Editing a nanobody against DESAMIL20_588

The target is the bacterial putative regulatory protein DESAMIL20_588: MKICVNIGFGSIVNKERVIAILSPDSTPIKKLKDEFKNTGKIIDATKGKKTRAILITDSGHIIMSAIAPQTLAERINET

The starting nanobody, numbered sequentially along its chain: DVQLVESGGGLVQPGGSLRLSCAASESTISGLLMAWYRQGPGEQRELVAVINSRGYTYYADSVKGRFTISRDNAKNMVYLLMSNLRPEDTAVYYCNRYYGSPWGQGTQVTVSS

Predicted structure:
Amino acid sequence: MKICVNIGFGSIVNKERVIAILSPDSTPIKKLKDEFKNTGKIIDATKGKKTRAILITDSGHIIMSAIAPQTLAERINET
Amino acid sequence: DVQLVESGGGLVQPGGSLRLSCAASESTISGLLMAWYRQGPGEQRELVAVINSRGYTYYADSVKGRFTISRDNAKNMVYLLMSNLRPEDTAVYYCNRYYGSPWGQGTQVTVSS
Repeated sequence: MKICVNIGFGSIVNKERVIAILSPDSTPIKKLKDEFKNTGKIIDATKGKKTRAILITDSGHIIMSAIAPQTLAERINET
Repeated sequence: DVQLVESGGGLVQPGGSLRLSCAASESTISGLLMAWYRQGPGEQRELVAVINSRGYTYYADSVKGRFTISRDNAKNMVYLLMSNLRPEDTAVYYCNRYYGSPWGQGTQVTVSS
């Protein structure tokens, strides 16, 4: 599908909804989880593997992925 | 390949405003995640703002409330409106696909009294 991007382990995101791709090195995962705790807006797509990227969506969700930020950006910008 | 040319930089006093333009050619930028970056003297290049194909935006904390990224897909353009400029905003500003390469020449913004 042209608008869907694989973010690991069979999980897919609408690329038109992504507004940022952050590294967990620059943003502590614990702080993000605490801020979004009880909102229902945290999606873990890592299947327990190390989080390598955190996607921010225009709906206010954060999505954790085991795929590196550069790779996700390349997939999103595929034509 | 997409070709990107930045323009609109210049010398401005603190508190002033500038509007940067990014003209794309050879390919459309509609559908792409586009970004502005900047690199100050002796500094690493840093992300300033991102805009997705739907027009939603993300800003670095240092520029929130002062800068606005926008796009005009019909004209194949991306813009950065910079307001309330500070000496710390002095840098070469670059437009690119988010996480993209290679880099263009950029456009120099100098904020000085």

Every structure and effect on binding here is a computer prediction, with nothing measured in the lab.

1. Does binding survive G31T + L32N + Y56G intact? Binder L32 rests against target N77, Y56 lies on target I19 and D58, and G31 has no steady partner. Yes, predicted binding improves, and this mutant becomes the baseline. Neither T31 nor N32 holds a contact, and G56 only grazes the tyrosine's old partners. Binder L33 loses its backbone hydrogen bond to target N77 but reaches V18, while binder N52 gains a hydrogen bond to target D58. Removing the bulky ring may let CDR2 settle, though any of the edits could be responsible.

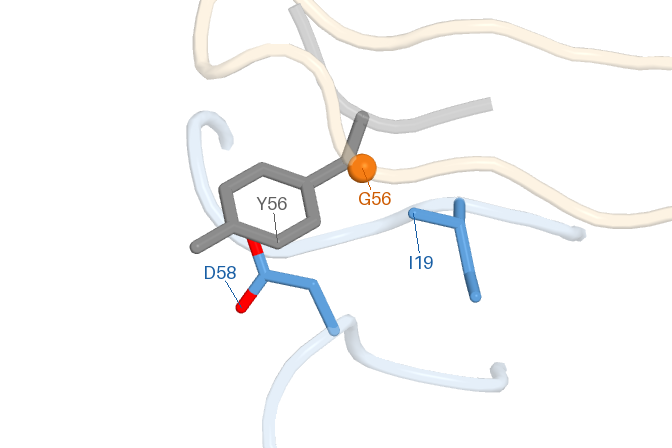
Y56G beside target I19 and D58, with the old side chain gray, the new one orange and target residues blue. Here and below, any dashes link polar atoms that lie close in one sampled model; the discussion ignores those that don't recur across predictions.

2. Does L33M + R54H + Y58D help, hurt or do neither? Binder L33 touches target V18 and I76, R54 meets target E16 and R17 and forms a salt bridge with D58, and binder Y58 covers target I19, A20, L22 and I56. It hurts predicted binding badly. The mutant cannot be placed reliably on the target, perhaps because a charged aspartate suits that hydrophobic patch poorly.

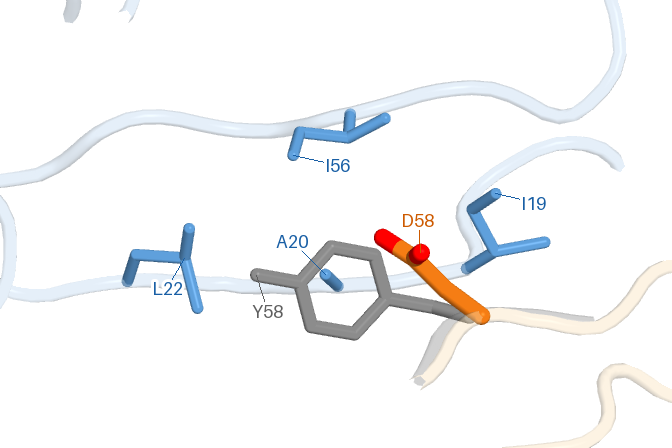
Y58D overlaid on the baseline's pose, near target I19, A20, L22 and I56.

3. Is N52R + Y98I neutral for binding? Binder N52 touches target I19 and hydrogen-bonds to D58 and the backbone of E16 and V18. Binder Y98 lies against target A20 and I21, with backbone hydrogen bonds involving I21 and N77. No, it is predicted to be very detrimental. No trustworthy complex emerges, plausibly because arginine is too long for asparagine's bonds and isoleucine's side chain can form none.

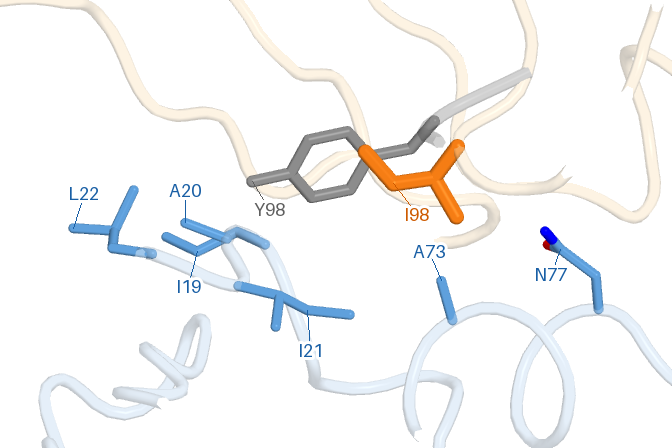
Y98I overlaid on the baseline's pose, near target A20, I21 and N77.

4. Does binding survive N32I + S101T intact? Neither old binder residue has a steady target contact. Yes, modelled binding improves, and both edits join the baseline. Binder I32 now leans on target N77, T101 remains free, and Y99 stops packing against target Q70. The new isoleucine contact is the likelier cause, although it is not tested alone.

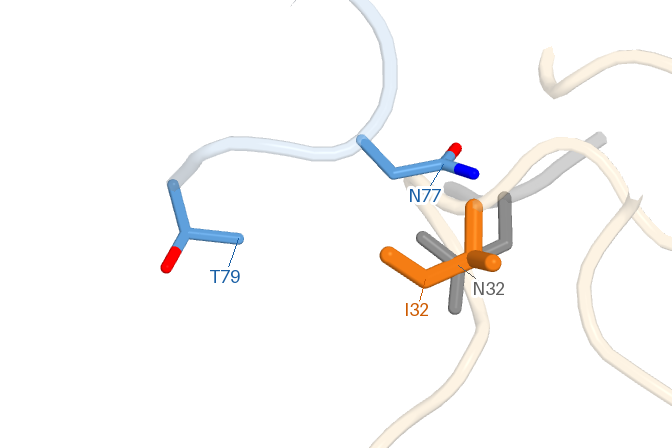
N32I beside target N77 and T79.

5. How does Y98H rate: helpful, harmful or neutral? In CDR3, binder Y98 touches target A20 and I21 and hydrogen-bonds to the I21 backbone. It is predicted to help, and becomes the baseline. Histidine keeps those contacts, while binder V50 gains target A20, Y99 regains target Q70, and L33 shifts from target V18 to I19. Binder N52 loses its bond to target D58, and R54 its packing against target R17. The smaller ring may supply the same hydrogen bond while letting its neighbors fit better.

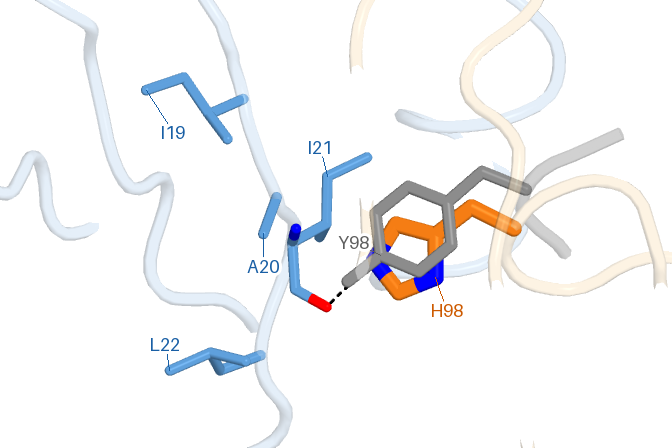
Y98H beside target I19, A20, I21 and L22.

6. Is V50E + S53N + Y58F a neutral change? Binder V50 touches target A20, S53 brushes target E16, and Y58 covers target A20, L22 and I56. No, it is heavily detrimental to predicted binding. The binding position becomes uncertain. A glutamate buried against A20 is a plausible culprit, but the other edits may contribute.

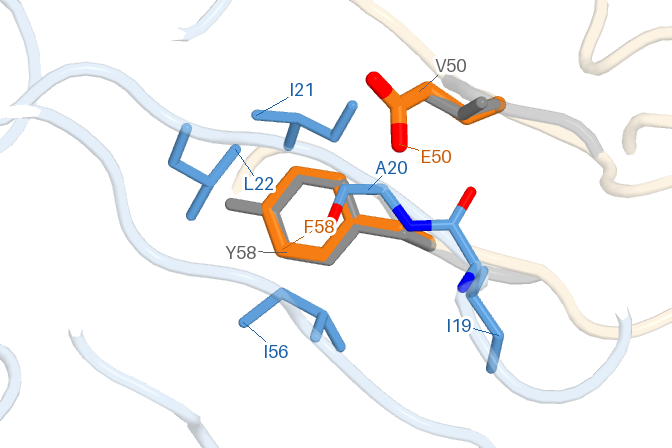
Y58F and V50E overlaid on the baseline's pose, near target A20, L22 and I56.

7. Does binding come through L33F + T57Q + Y58H intact? Binder L33 touches target I19 and I76 and has a backbone hydrogen bond to N77. Binder T57 skims target I19, and Y58 covers target A20, L22 and I56. No, it is predicted to weaken. Binder F33 adds target V18 and Q57 changes little, but H58 loses target I56 and N52 loses its bond to target E16. Those losses may outweigh the extra packing.

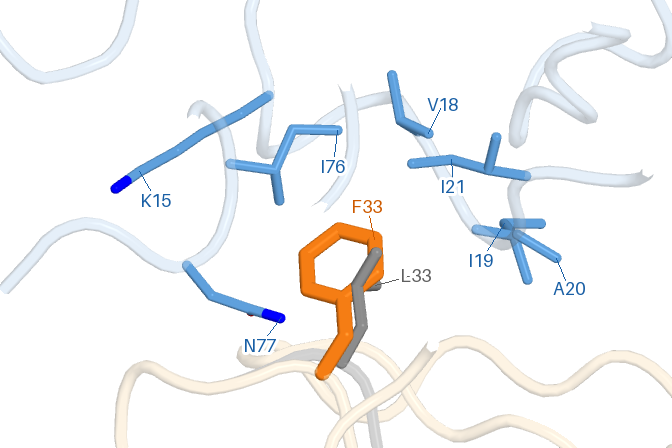
L33F among target V18, I19, I76 and N77.

8. Does N52Y + R54N + Y99W help, hurt or make no difference? Binder N52 bonds to the backbone of target E16 and V18, and R54 leans on E16. Binder Y99 bonds to the backbone of target I21 and S23 and nestles against I21, P69, Q70 and A73. It hurts severely in the prediction. With no dependable complex to inspect, one guess is that the larger rings crowd out close hydrogen bonds.

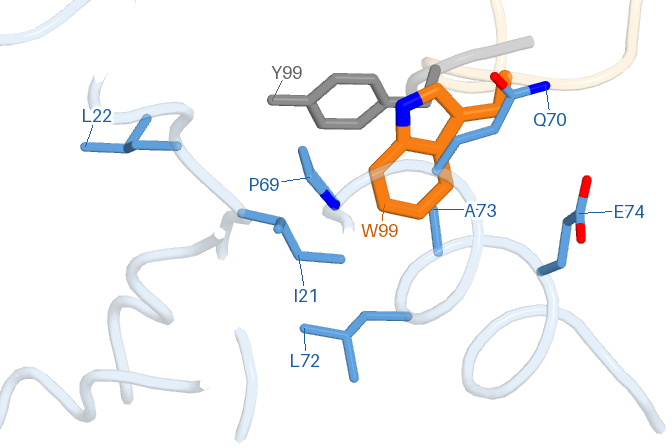
Y99W overlaid on the baseline's pose, near target I21, P69, Q70 and A73.

9. Is I32H + V50M neutral as far as binding goes? Binder I32 touches target N77, and V50 touches target A20. No, predicted binding falls steeply. Both positions keep their partners, but binder L33 trades target I76 for I21, Y58 gains target I19, H98 loses target A20, and Y99 loses its bond to target I21. The larger side chains may push the loops out of register.

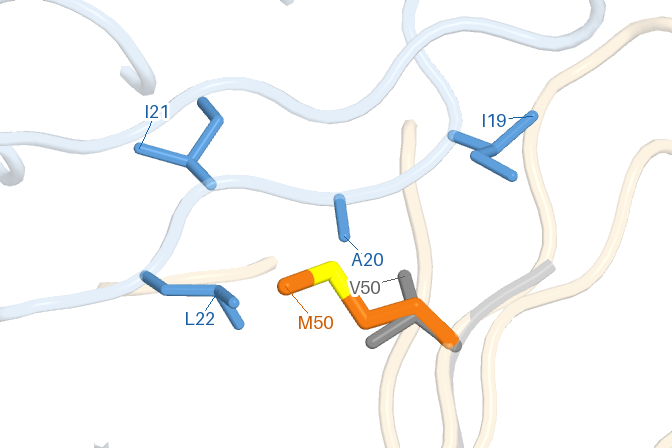
V50M beside target I19, A20, I21 and L22.

10. Does binding survive T28S intact? Binder T28, in CDR1, makes no lasting target contact. Yes, predicted binding is about the same, and the baseline keeps T28. Serine finds no partner either, so the missing methyl group probably matters little.

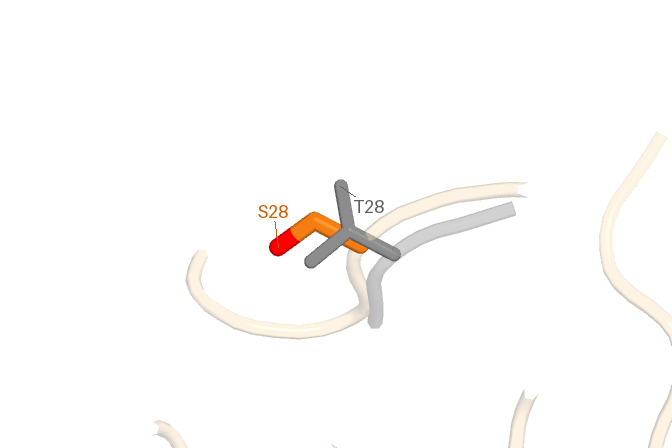
T28S, with no target residue close enough to draw.

11. Is Y99R helpful, harmful or neutral? Binder Y99 sits between target I21 and the helix bearing P69, Q70 and A73, bonding to the I21 and S23 backbone. It is predicted to be very harmful. Arginine keeps the I21 bond but loses the S23 bond, and swaps packing against Q70 for a backbone hydrogen bond. Binder R54 gains contact with target R17 and a salt bridge to D58, without rescuing the mutant. This site seems to prefer tyrosine's rigid ring and hydroxyl.

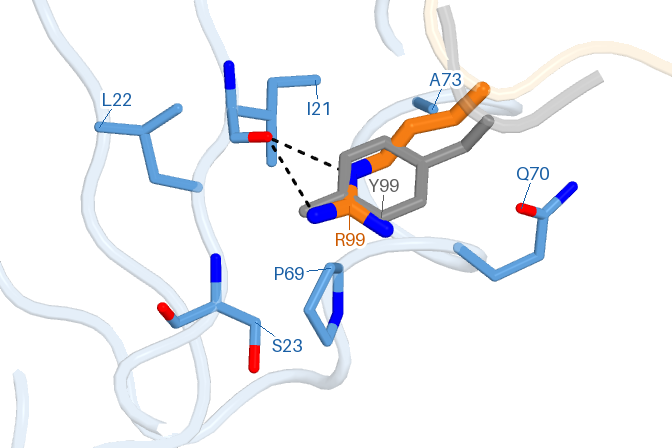
Y99R among target I21, S23, P69, Q70 and A73.

12. Is N52L a neutral change? In CDR2, binder N52 touches target V18 and I19 and hydrogen-bonds to the E16 and V18 backbone. No, it is strongly detrimental in the prediction. This edit alone leaves the nanobody without a convincing placement. Leucine is similar in size but has no side-chain amide, which suggests that those hydrogen bonds anchor the loop.

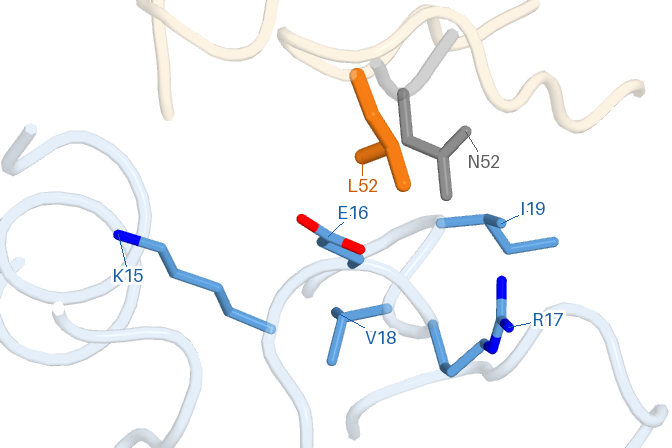
N52L beside target E16, R17, V18 and I19.

13. Does binding withstand L33I + R54L + Y99K? Binder L33 meets target I19, I76 and N77, R54 meets target E16, and Y99 links target I21 and S23 to the nearby helix. No, it is predicted to weaken drastically. No reliable arrangement is found. Given Y99R, losing the tyrosine could be enough to explain this.

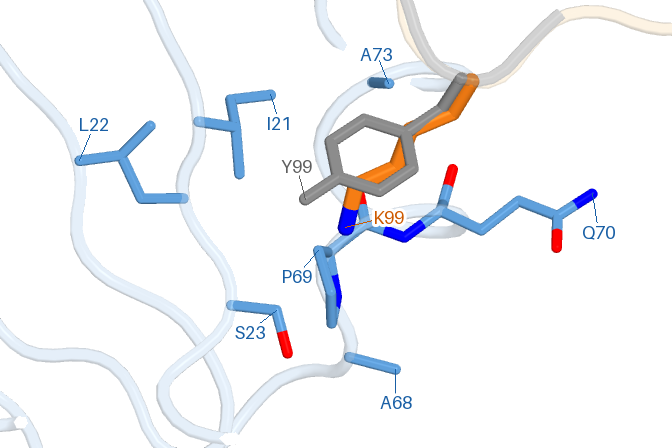
Y99K overlaid on the baseline's pose, near target I21, S23, P69 and A73.

14. Does H98Q help, hurt or do neither? Binder H98 touches target A20 and I21 and bonds to the I21 backbone. It is predicted to be roughly neutral, so H98 stays. Glutamine gives up A20 but keeps both interactions with I21, which binder L33 now touches too. The hydrogen bond appears to matter more than the ring.

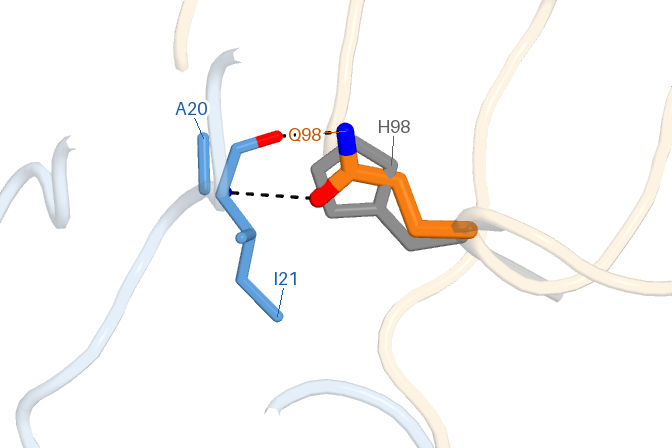
H98Q beside target A20 and I21.

15. Is H98F neutral for binding? It replaces the same binder histidine, next to target A20 and bonded to I21. No, the predicted loss is large. Phenylalanine touches both residues and gains a backbone hydrogen bond to target N77, but the I21 bond disappears and nearby packing shifts. Tyrosine, histidine and glutamine all make that bond, so a polar group seems necessary here.

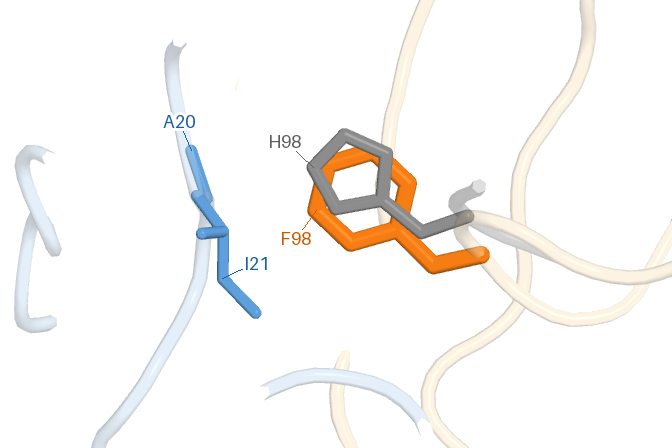
H98F beside target A20 and I21.

16. Does binding survive N52V + H98W intact? Both binder residues bond to the target backbone, N52 at E16 and V18, and H98 at I21. No, computed binding weakens sharply. The complex is too uncertain to read, but valine lacks asparagine's amide and tryptophan may be too bulky for histidine's place.

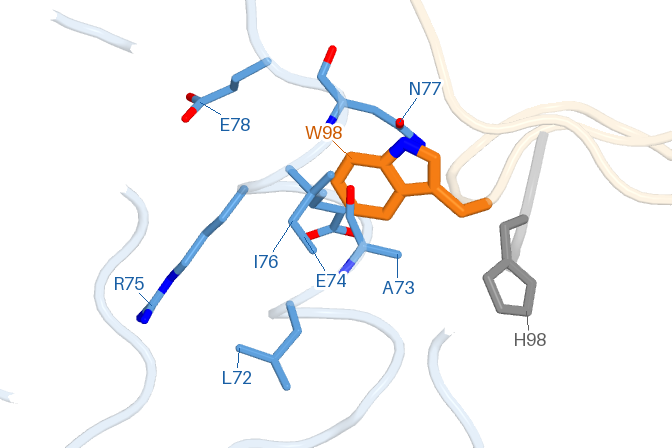
H98W overlaid on the baseline's pose, near target A73, I76 and N77.

17. How does I32V + L33I rate: helpful, harmful or neutral? Binder I32 rests on target N77, while L33 touches target I19 and I76 and bonds to N77 through its backbone. It hurts predicted binding. Of these contacts, only the one with I19 is lost. Isoleucine branches closer to the backbone than leucine and may be unable to span I19 and I76.

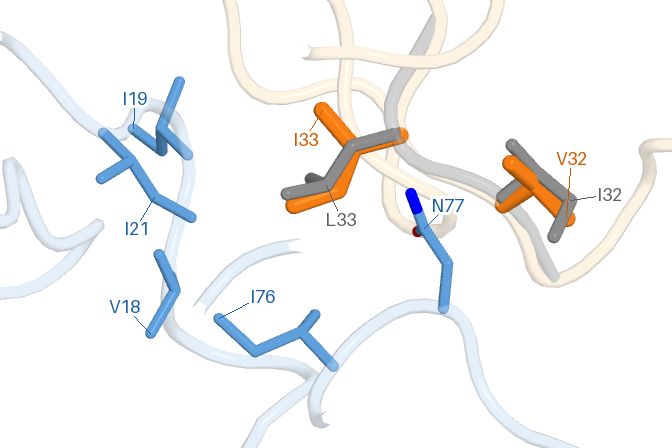
L33I and I32V near target I19, I76 and N77.

18. Is L33P + R54I a neutral change? Binder L33 meets target I19, I76 and N77, while R54 touches target E16 near the like-charged R17. No, it is predicted to be highly detrimental. Binder I54 still touches E16, and Y99 trades packing against target Q70 for a backbone hydrogen bond. Binder P33 retains only I76. Proline's rigid backbone, which has no NH, may explain the lost N77 bond.

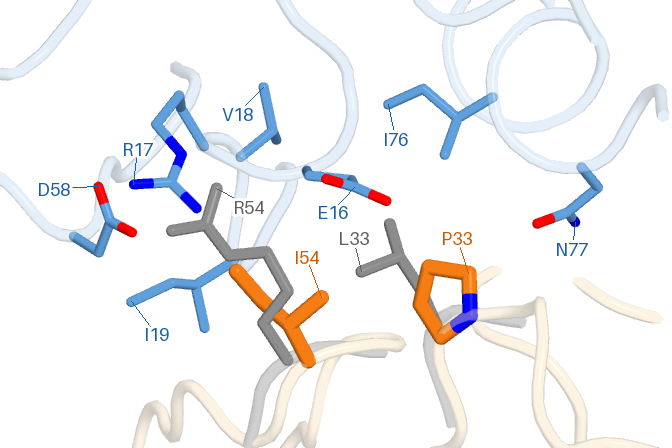
L33P and R54I near target E16, R17, I19, I76 and N77.

19. Does binding come through L33I + G56Y intact? Binder L33 spans target I19 and I76 and bonds to N77, while G56 just brushes I19. No, it is expected to weaken. The restored tyrosine contacts target I19 and D58, and binder R54 regains its salt bridge to D58, yet I33 again misses I19. That loss may be the cause, though the tyrosine's bulk could contribute.

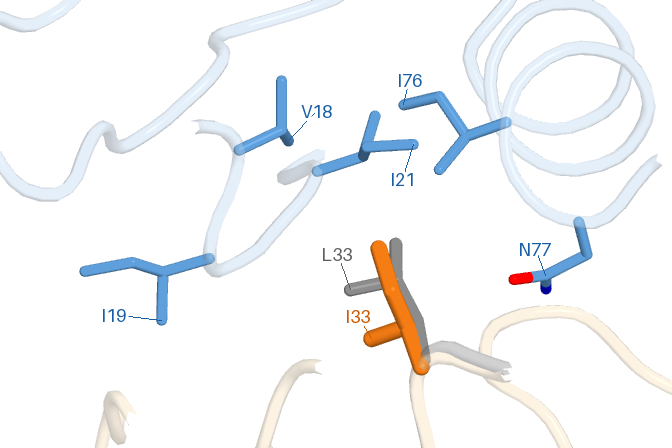
L33I near target V18, I19, I76 and N77.

The best design is mutant 5, which differs from the start by G31T + L32I + Y56G + Y98H + S101T. Its predicted binding is far better than the starting nanobody's, and its interface is modelled with moderate confidence.

Its sequence is: DVQLVESGGGLVQPGGSLRLSCAASESTISTILMAWYRQGPGEQRELVAVINSRGGTYYADSVKGRFTISRDNAKNMVYLLMSNLRPEDTAVYYCNRHYGTPWGQGTQVTVSS

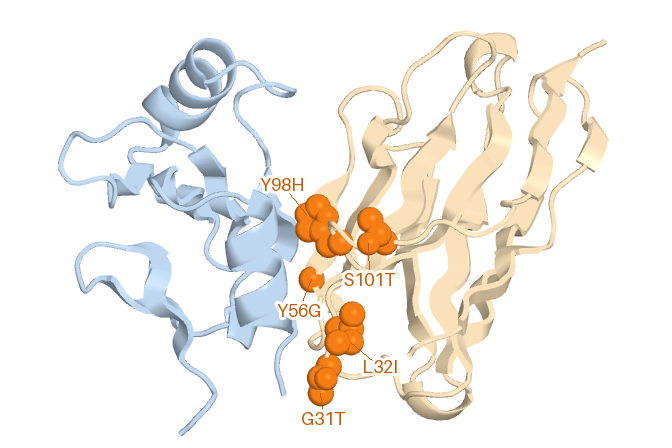
The final complex, with the target pale blue, the binder pale orange and side chains that differ from the start as orange spheres.

The predictions favor a binder that hydrogen-bonds to the target backbone between E16 and S23. Binder position 52 wants asparagine, facing target E16 and V18. Position 98 wants a modest-sized polar side chain, histidine or glutamine, that bonds to target I21. Position 99 wants tyrosine, which reaches the backbone of target I21 and S23 while lying against P69, Q70 and A73.

Around these anchors, the evidence comes from combined edits and is less certain. It favors binder I32 against target N77, L33 across target I19 and I76, a small V50 over target A20, Y58 on target A20, L22 and I56, and perhaps glycine at binder position 56. Binder D61 also forms a modelled salt bridge with target K31, though no edit tests it. The predictions argue against nonpolar replacements at binder positions 52 and 98, long charged side chains at 99, acidic residues over the hydrophobic patch, extra bulk at 50, and isoleucine or proline at 33.